# Designing a minibinder against SRP19

The target is SRP19 from Nematocida.

Target sequence: MVEVRIYPIYFNSGIKRSQGRKVPFRNNAKAVTLQQLLKALNQLKIEYTVETKQHPKHSYELCAQFLPSTSKPEEVERLFSTTGGAVKITTDSKRQLIKDIDNLLNGSK

Starting binder sequence: SDEMSEAGIEDIVNHLIPMLTDAAEEAVKQGDEKLLEFIAGIATNMIDKLGEKAKKVVKDPELKQRLVDGMKELGKIVGVDPKLVEEFEKIVMS

Nothing here is measured in a lab: the structures and the effects of all mutations are computed predictions.

## Step 1: S5T and D22S

Neither Ser5, in a binder loop, nor Asp22, on its first helix, steadily contacts the target. The mutant is predicted to bind far better and becomes the working design. Ser22 rests against target Ala31 and hydrogen-bonds to its backbone, while binder Asp11 gains a salt bridge to target Lys16 and a hydrogen bond to Gln19. The small, neutral serine plausibly approaches the target loop more easily than aspartate, though binder Thr5, still out of contact, may contribute.

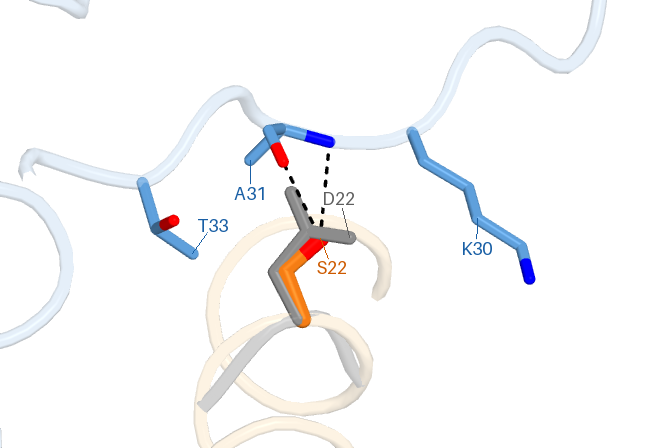
D22S near target Lys30, Ala31 and Thr33, with the old binder overlaid on the new pose (old side chain gray, new orange, target residues blue). These views use one predicted model apiece and draw its polar contacts as dashes; the description keeps to bonds found in a majority of the models.

## Step 2: H15E and D69N

Binder His15, on helix 1, lies against target Ile15, His58, Ser59 and Leu62 and hydrogen-bonds to Ser59. Asp69, on the binder's third helix, has no lasting contact. Predicted binding is improved, and both mutations are kept. Glu15 retains those partners and adds hydrogen bonds to His58 and the Ser59 backbone, while Asn69 stays out of contact. A carboxylate's ability to accept several hydrogen bonds is the likelier explanation.

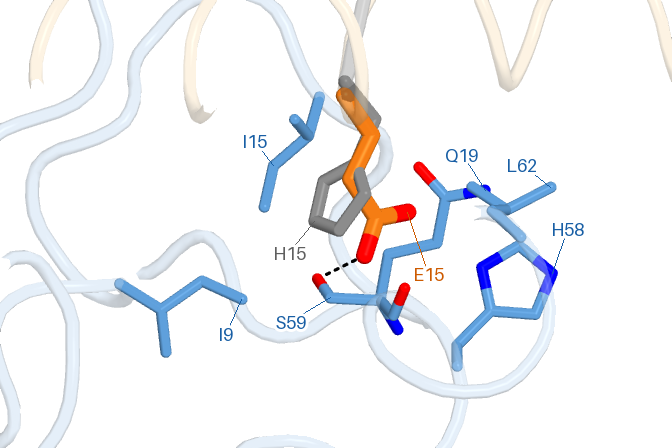
H15E among target Ile15, His58, Ser59 and Leu62.

## Step 3: I12Y and L35N

Binder Ile12, on helix 1, touches target Phe66, and binder Leu35, on helix 2, touches target Leu79. This pair is predicted to bind worse and is dropped. Tyr12 keeps Phe66, reaches target Leu62 and hydrogen-bonds to Gln65, while Asn35 leaves Leu79 for target Arg78. Losing nonpolar cover on Leu79 may outweigh the additions.

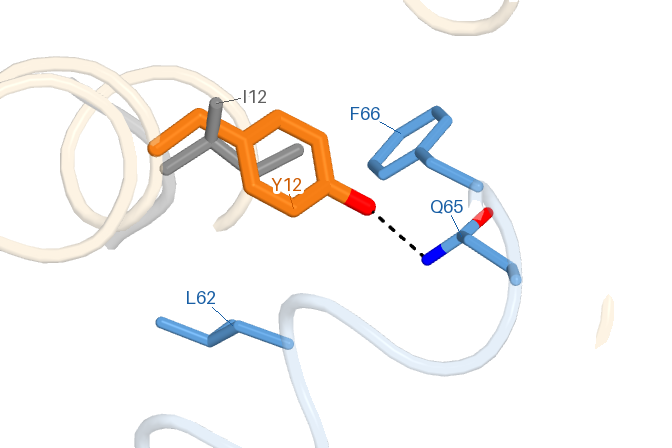
I12Y beside target Leu62, Gln65 and Phe66.

## Step 4: G8V, K29E and G51A

The binder's Gly8 and Lys29, on helix 1, and Gly51, on helix 2, all lack steady target contacts. Predicted affinity increases, so all three mutations enter the working design. Val8 only grazes target Leu62, Glu29 brushes target Lys39, and Ala51 has no partner. Elsewhere, binder Glu26 gains a hydrogen bond to target Thr33, and binder Ile42 meets target Cys63. Replacing flexible glycines may steady the helices, but no single mutation can take the credit.

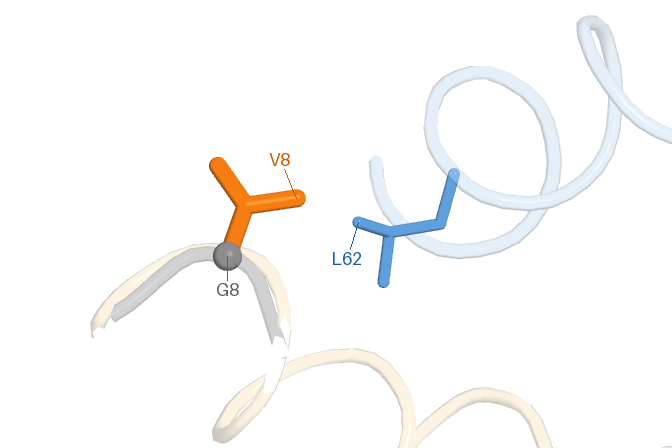
G8V near target Leu62.

## Step 5: P18A and E26Q

On binder helix 1, Pro18 skims target Ala29, Lys30 and Ala31, while Glu26 hydrogen-bonds to target Thr33 and lies against it, Gln35 and Thr82. The mutant is predicted to bind more weakly and is set aside. Ala18 touches Lys30, and Gln26 keeps the hydrogen bond but loses its packing against Thr33. These modest differences do not clearly explain the result.

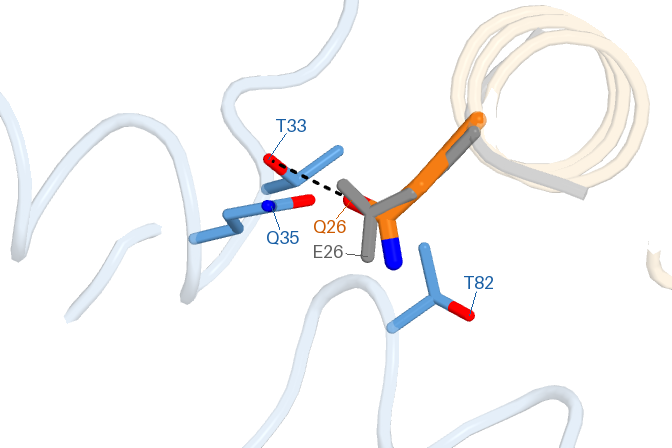
E26Q with target Thr33, Gln35 and Thr82.

## Step 6: D11I, E29V and I42V

Binder Asp11, on helix 1, bonds to target Lys16 and Gln19 and touches His58 and Leu62. Binder Glu29 brushes target Lys39, and Ile42, on binder helix 2, meets target Cys63 and Leu67. Predicted binding is greatly reduced, and the working design stands. Ile11 keeps only Leu62, Val29 loses contact, and Val42 switches to target Phe66. Isoleucine cannot replace the aspartate's salt bridge, which is probably part of the cost.

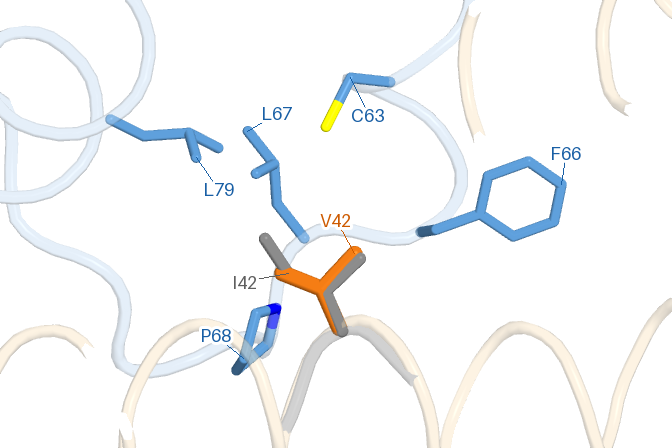
I42V near target Cys63, Phe66 and Leu67.

## Step 7: V8G, V28A and F38L

Binder Val8 grazes target Leu62, and Val28, on the same helix, has no steady partner. Phe38, on binder helix 2, sits among target Pro68, Ser71, Glu75, Val76 and Leu79. Predicted binding is essentially unchanged, and the mutations are not adopted. Leu38 reaches all the same residues, while Gly8 and Ala28 reach none. This suggests that position 38 needs no aromatic ring and that Val8 is dispensable.

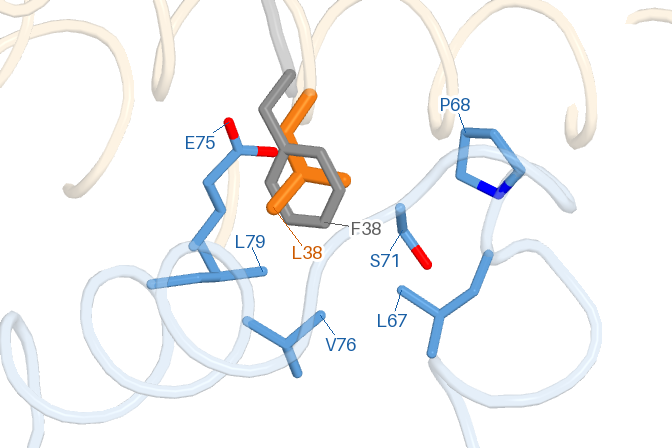
F38L among target Pro68, Ser71, Glu75, Val76 and Leu79.

## Step 8: M19R and L35G

Met19, on binder helix 1, nestles against target Leu79, Phe80 and Thr83, and binder Leu35 also covers Leu79. The combination is predicted to be very harmful and is discarded. Arg19 hydrogen-bonds to Thr83, but neither it nor Gly35 touches Leu79, and binder Glu15 loses its bonds to target His58 and the Ser59 backbone. Uncovering a hydrophobic patch and placing a charge beside it may both hurt.

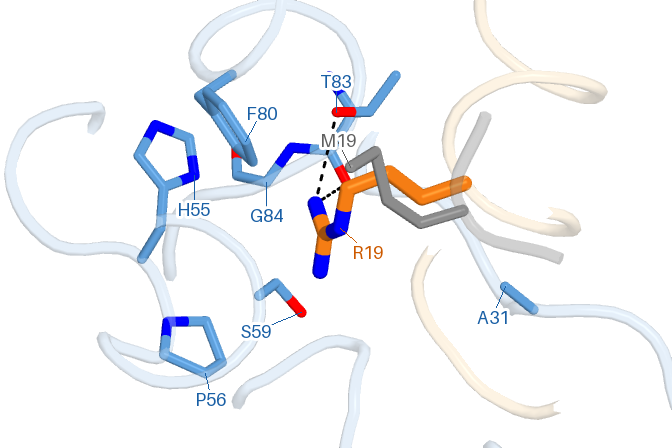
M19R near target Ser59, Phe80 and Thr83.

## Step 9: D11L, L16N and E25Q

Along binder helix 1, Asp11 bonds to target Lys16 and Gln19, Leu16 contacts target Leu62, Cys63 and Phe66, and Glu25 forms a salt bridge with target Lys30. Predicted affinity decreases sharply, so nothing carries forward. Both salt bridges vanish, and Asn16 hydrogen-bonds to the target's Ser59 backbone but gives up Cys63 and Phe66. Lost charge pairing and lost nonpolar packing probably share the blame.

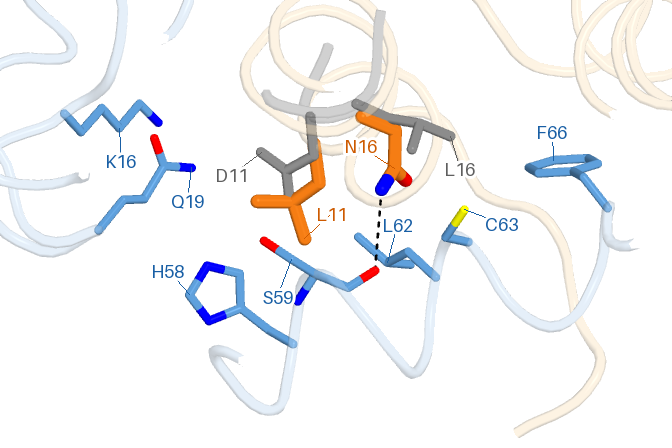
L16N and D11L with target Lys16, Gln19, Ser59, Leu62, Cys63 and Phe66.

## Step 10: L35S and I42Y

On binder helix 2, Leu35 covers target Leu79 and Ile42 meets target Cys63 and Leu67. The mutant is predicted to bind far worse and is not kept. Its placement on the target is too uncertain to assign contacts. Serine may be too small and polar for its site, and tyrosine too bulky.

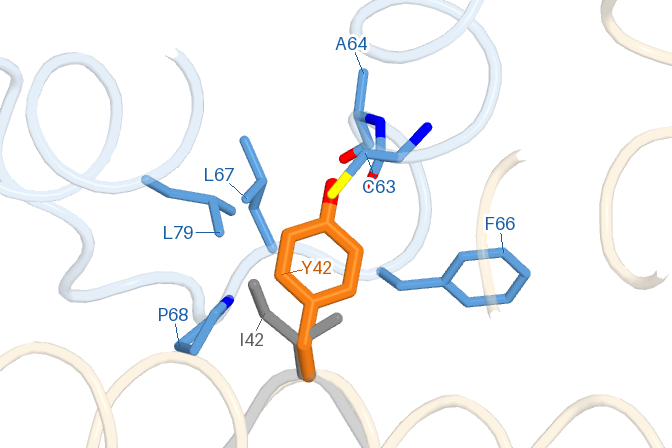
I42Y overlaid on the working design's pose, near target Cys63, Phe66 and Leu67.

## Step 11: S22N and V57K

Binder Ser22 hydrogen-bonds to the backbone of target Ala31, while Val57, on binder helix 2, has no steady contact. Predicted binding is much reduced, leaving the working design in place. The binder shifts, Asn22 merely brushes target Tyr7, and binder Asp11 loses its salt bridge. Like the original aspartate, asparagine may be too large to settle against Ala31, although V57K could also matter.

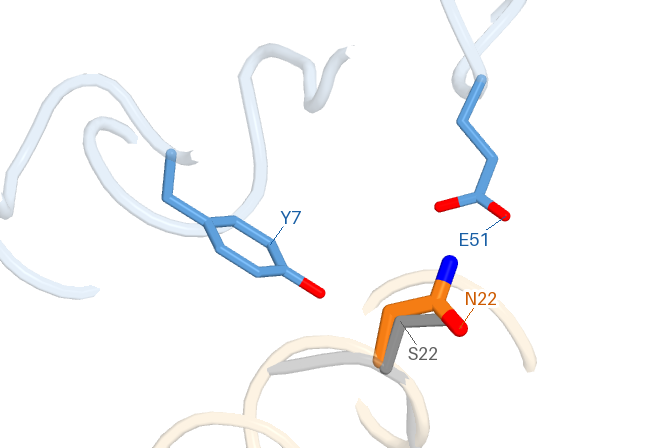
S22N near target Tyr7 and Glu51, with the old binder overlaid on the new pose.

## Step 12: D11Y and N45M

Binder Asp11 pairs with target Lys16 and Gln19. Asn45, on binder helix 2, leans on target Phe66 and hydrogen-bonds to its backbone. The pair is predicted to be strongly harmful and is rejected. No reliable arrangement of the complex emerges, so the loss of these polar anchors is only a plausible cause.

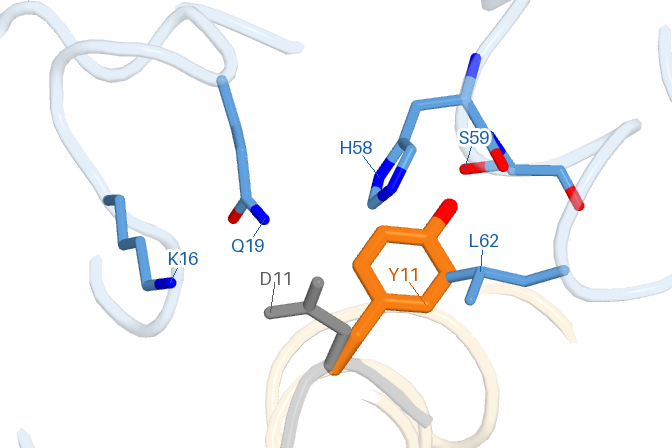
D11Y overlaid on the working design's pose, near target Lys16, Gln19, His58 and Leu62.

## Step 13: E15T, L35K and F38K

Binder Glu15 hydrogen-bonds to target His58 and Ser59, while binder Leu35 and Phe38 both cover target Leu79. Predicted affinity decreases steeply, and the mutations are dropped. The binder cannot be placed with confidence. Threonine is probably too short to reproduce the glutamate's bonds, and the lysines bring charge to a largely nonpolar patch.

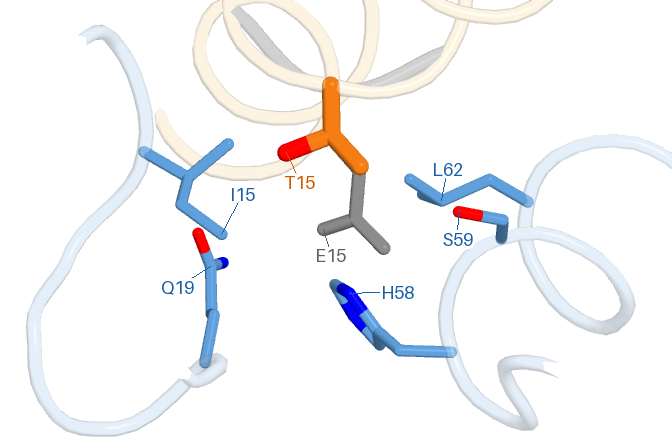
E15T overlaid on the working design's pose, near target Ile15, His58 and Ser59.

## Step 14: E25K and L50Y

Binder Glu25 pairs with target Lys30, and Leu50, on binder helix 2, touches target Phe66. This mutant is predicted to bind far more weakly and is set aside. Its position on the target is unresolved. Lys25 may repel Lys30, and Tyr50 may crowd Phe66.

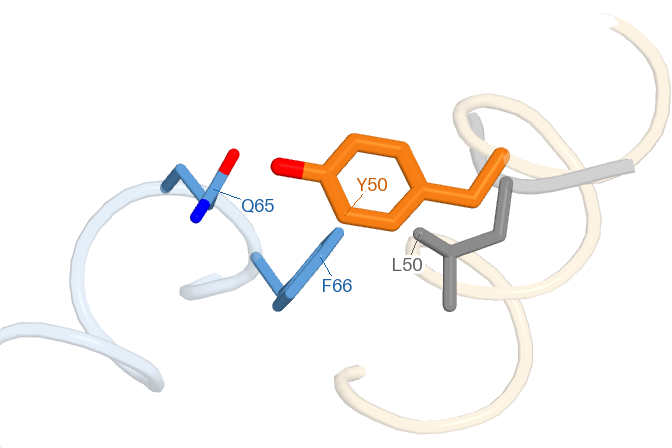
L50Y overlaid on the working design's pose, beside target Gln65 and Phe66.

## Step 15: E15Y and A23E

On binder helix 1, Glu15 bonds to target His58 and Ser59, and Ala23 rests on target Thr82. Predicted binding is heavily reduced, so neither mutation stays. Tyr15 makes only glancing contacts, while Glu23 hydrogen-bonds to Thr82 and presses against target Leu79 and Thr83. The lost bonds at position 15 and a charge beside Leu79 are both reasonable suspects.

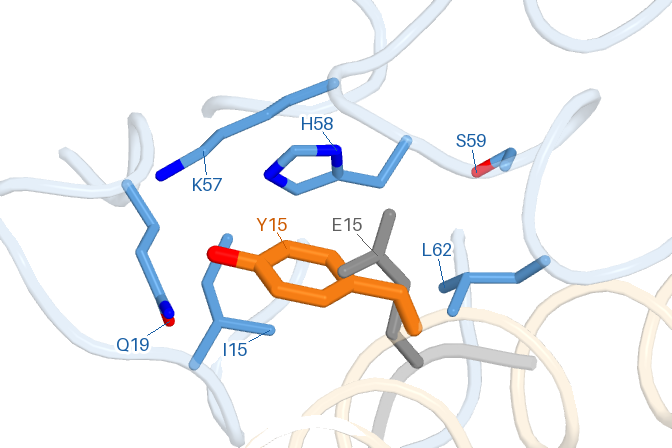
E15Y near target Lys57, His58, Ser59 and Leu62.

## Step 16: N14Q and I42Y

Asn14, on binder helix 1, skims target Gly14 and Ile15, and binder Ile42 meets target Cys63 and Leu67. The mutant is predicted to bind much worse and is discarded. Gln14 remains marginal. Tyr42 hydrogen-bonds to the Cys63 backbone and extends to target Phe66, Pro68 and Leu79, yet binder Asp11 loses its salt bridge. The larger ring may gain local contacts at the expense of the fit elsewhere.

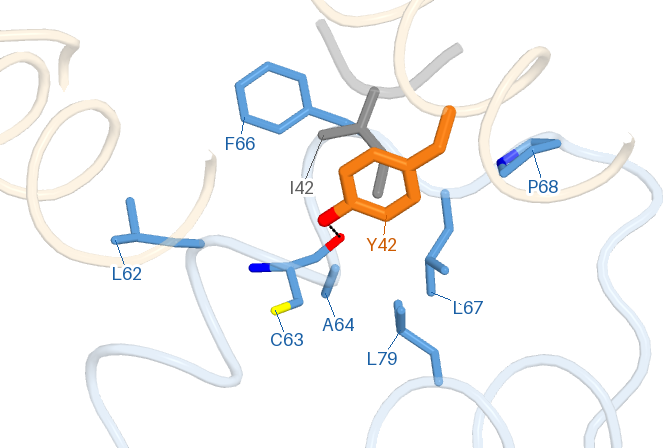
I42Y among target Cys63, Phe66, Leu67, Pro68 and Leu79.

## The resulting design

The best design is the one from step 4, carrying S5T, G8V, H15E, D22S, K29E, G51A and D69N. It is predicted to bind far more tightly than the starting binder, with a confidently modelled interface.

Final binder sequence: SDEMTEAVIEDIVNELIPMLTSAAEEAVEQGDEKLLEFIAGIATNMIDKLAEKAKKVVKDPELKQRLVNGMKELGKIVGVDPKLVEEFEKIVMS

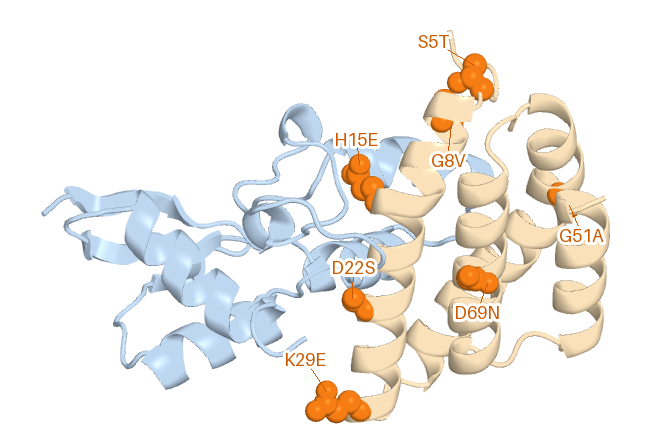
The final complex, with the target pale blue, the binder pale orange and the side chains that differ from the start as orange spheres.

## What this target wants from a binder

The predictions favor nonpolar cover over two target patches. Binder Ile12, Leu16, Ile42, Met46 and Leu50 gather around target Phe66 and its neighbors, while binder Met19, Leu20, Leu35, Phe38 and Ile39 surround target Leu79. Leucine also appears acceptable at binder position 38.

Around these patches, the predictions favor matched polar groups on the binder: Asp11 for target Lys16 and Gln19, Glu15 for target His58 and Ser59, a small Ser22 for the target's Ala31 backbone, Glu25 for target Lys30, Glu26 for target Thr33, and Asn45 for the target's Phe66 backbone.

Because every step combines mutations, rules for single positions remain inferences. The predictions argue against removing the binder's acidic anchors, placing polar or charged side chains at positions 16, 19 or 35, and enlarging those at 22, 23 or 42, even when the replacement offers a new hydrogen bond.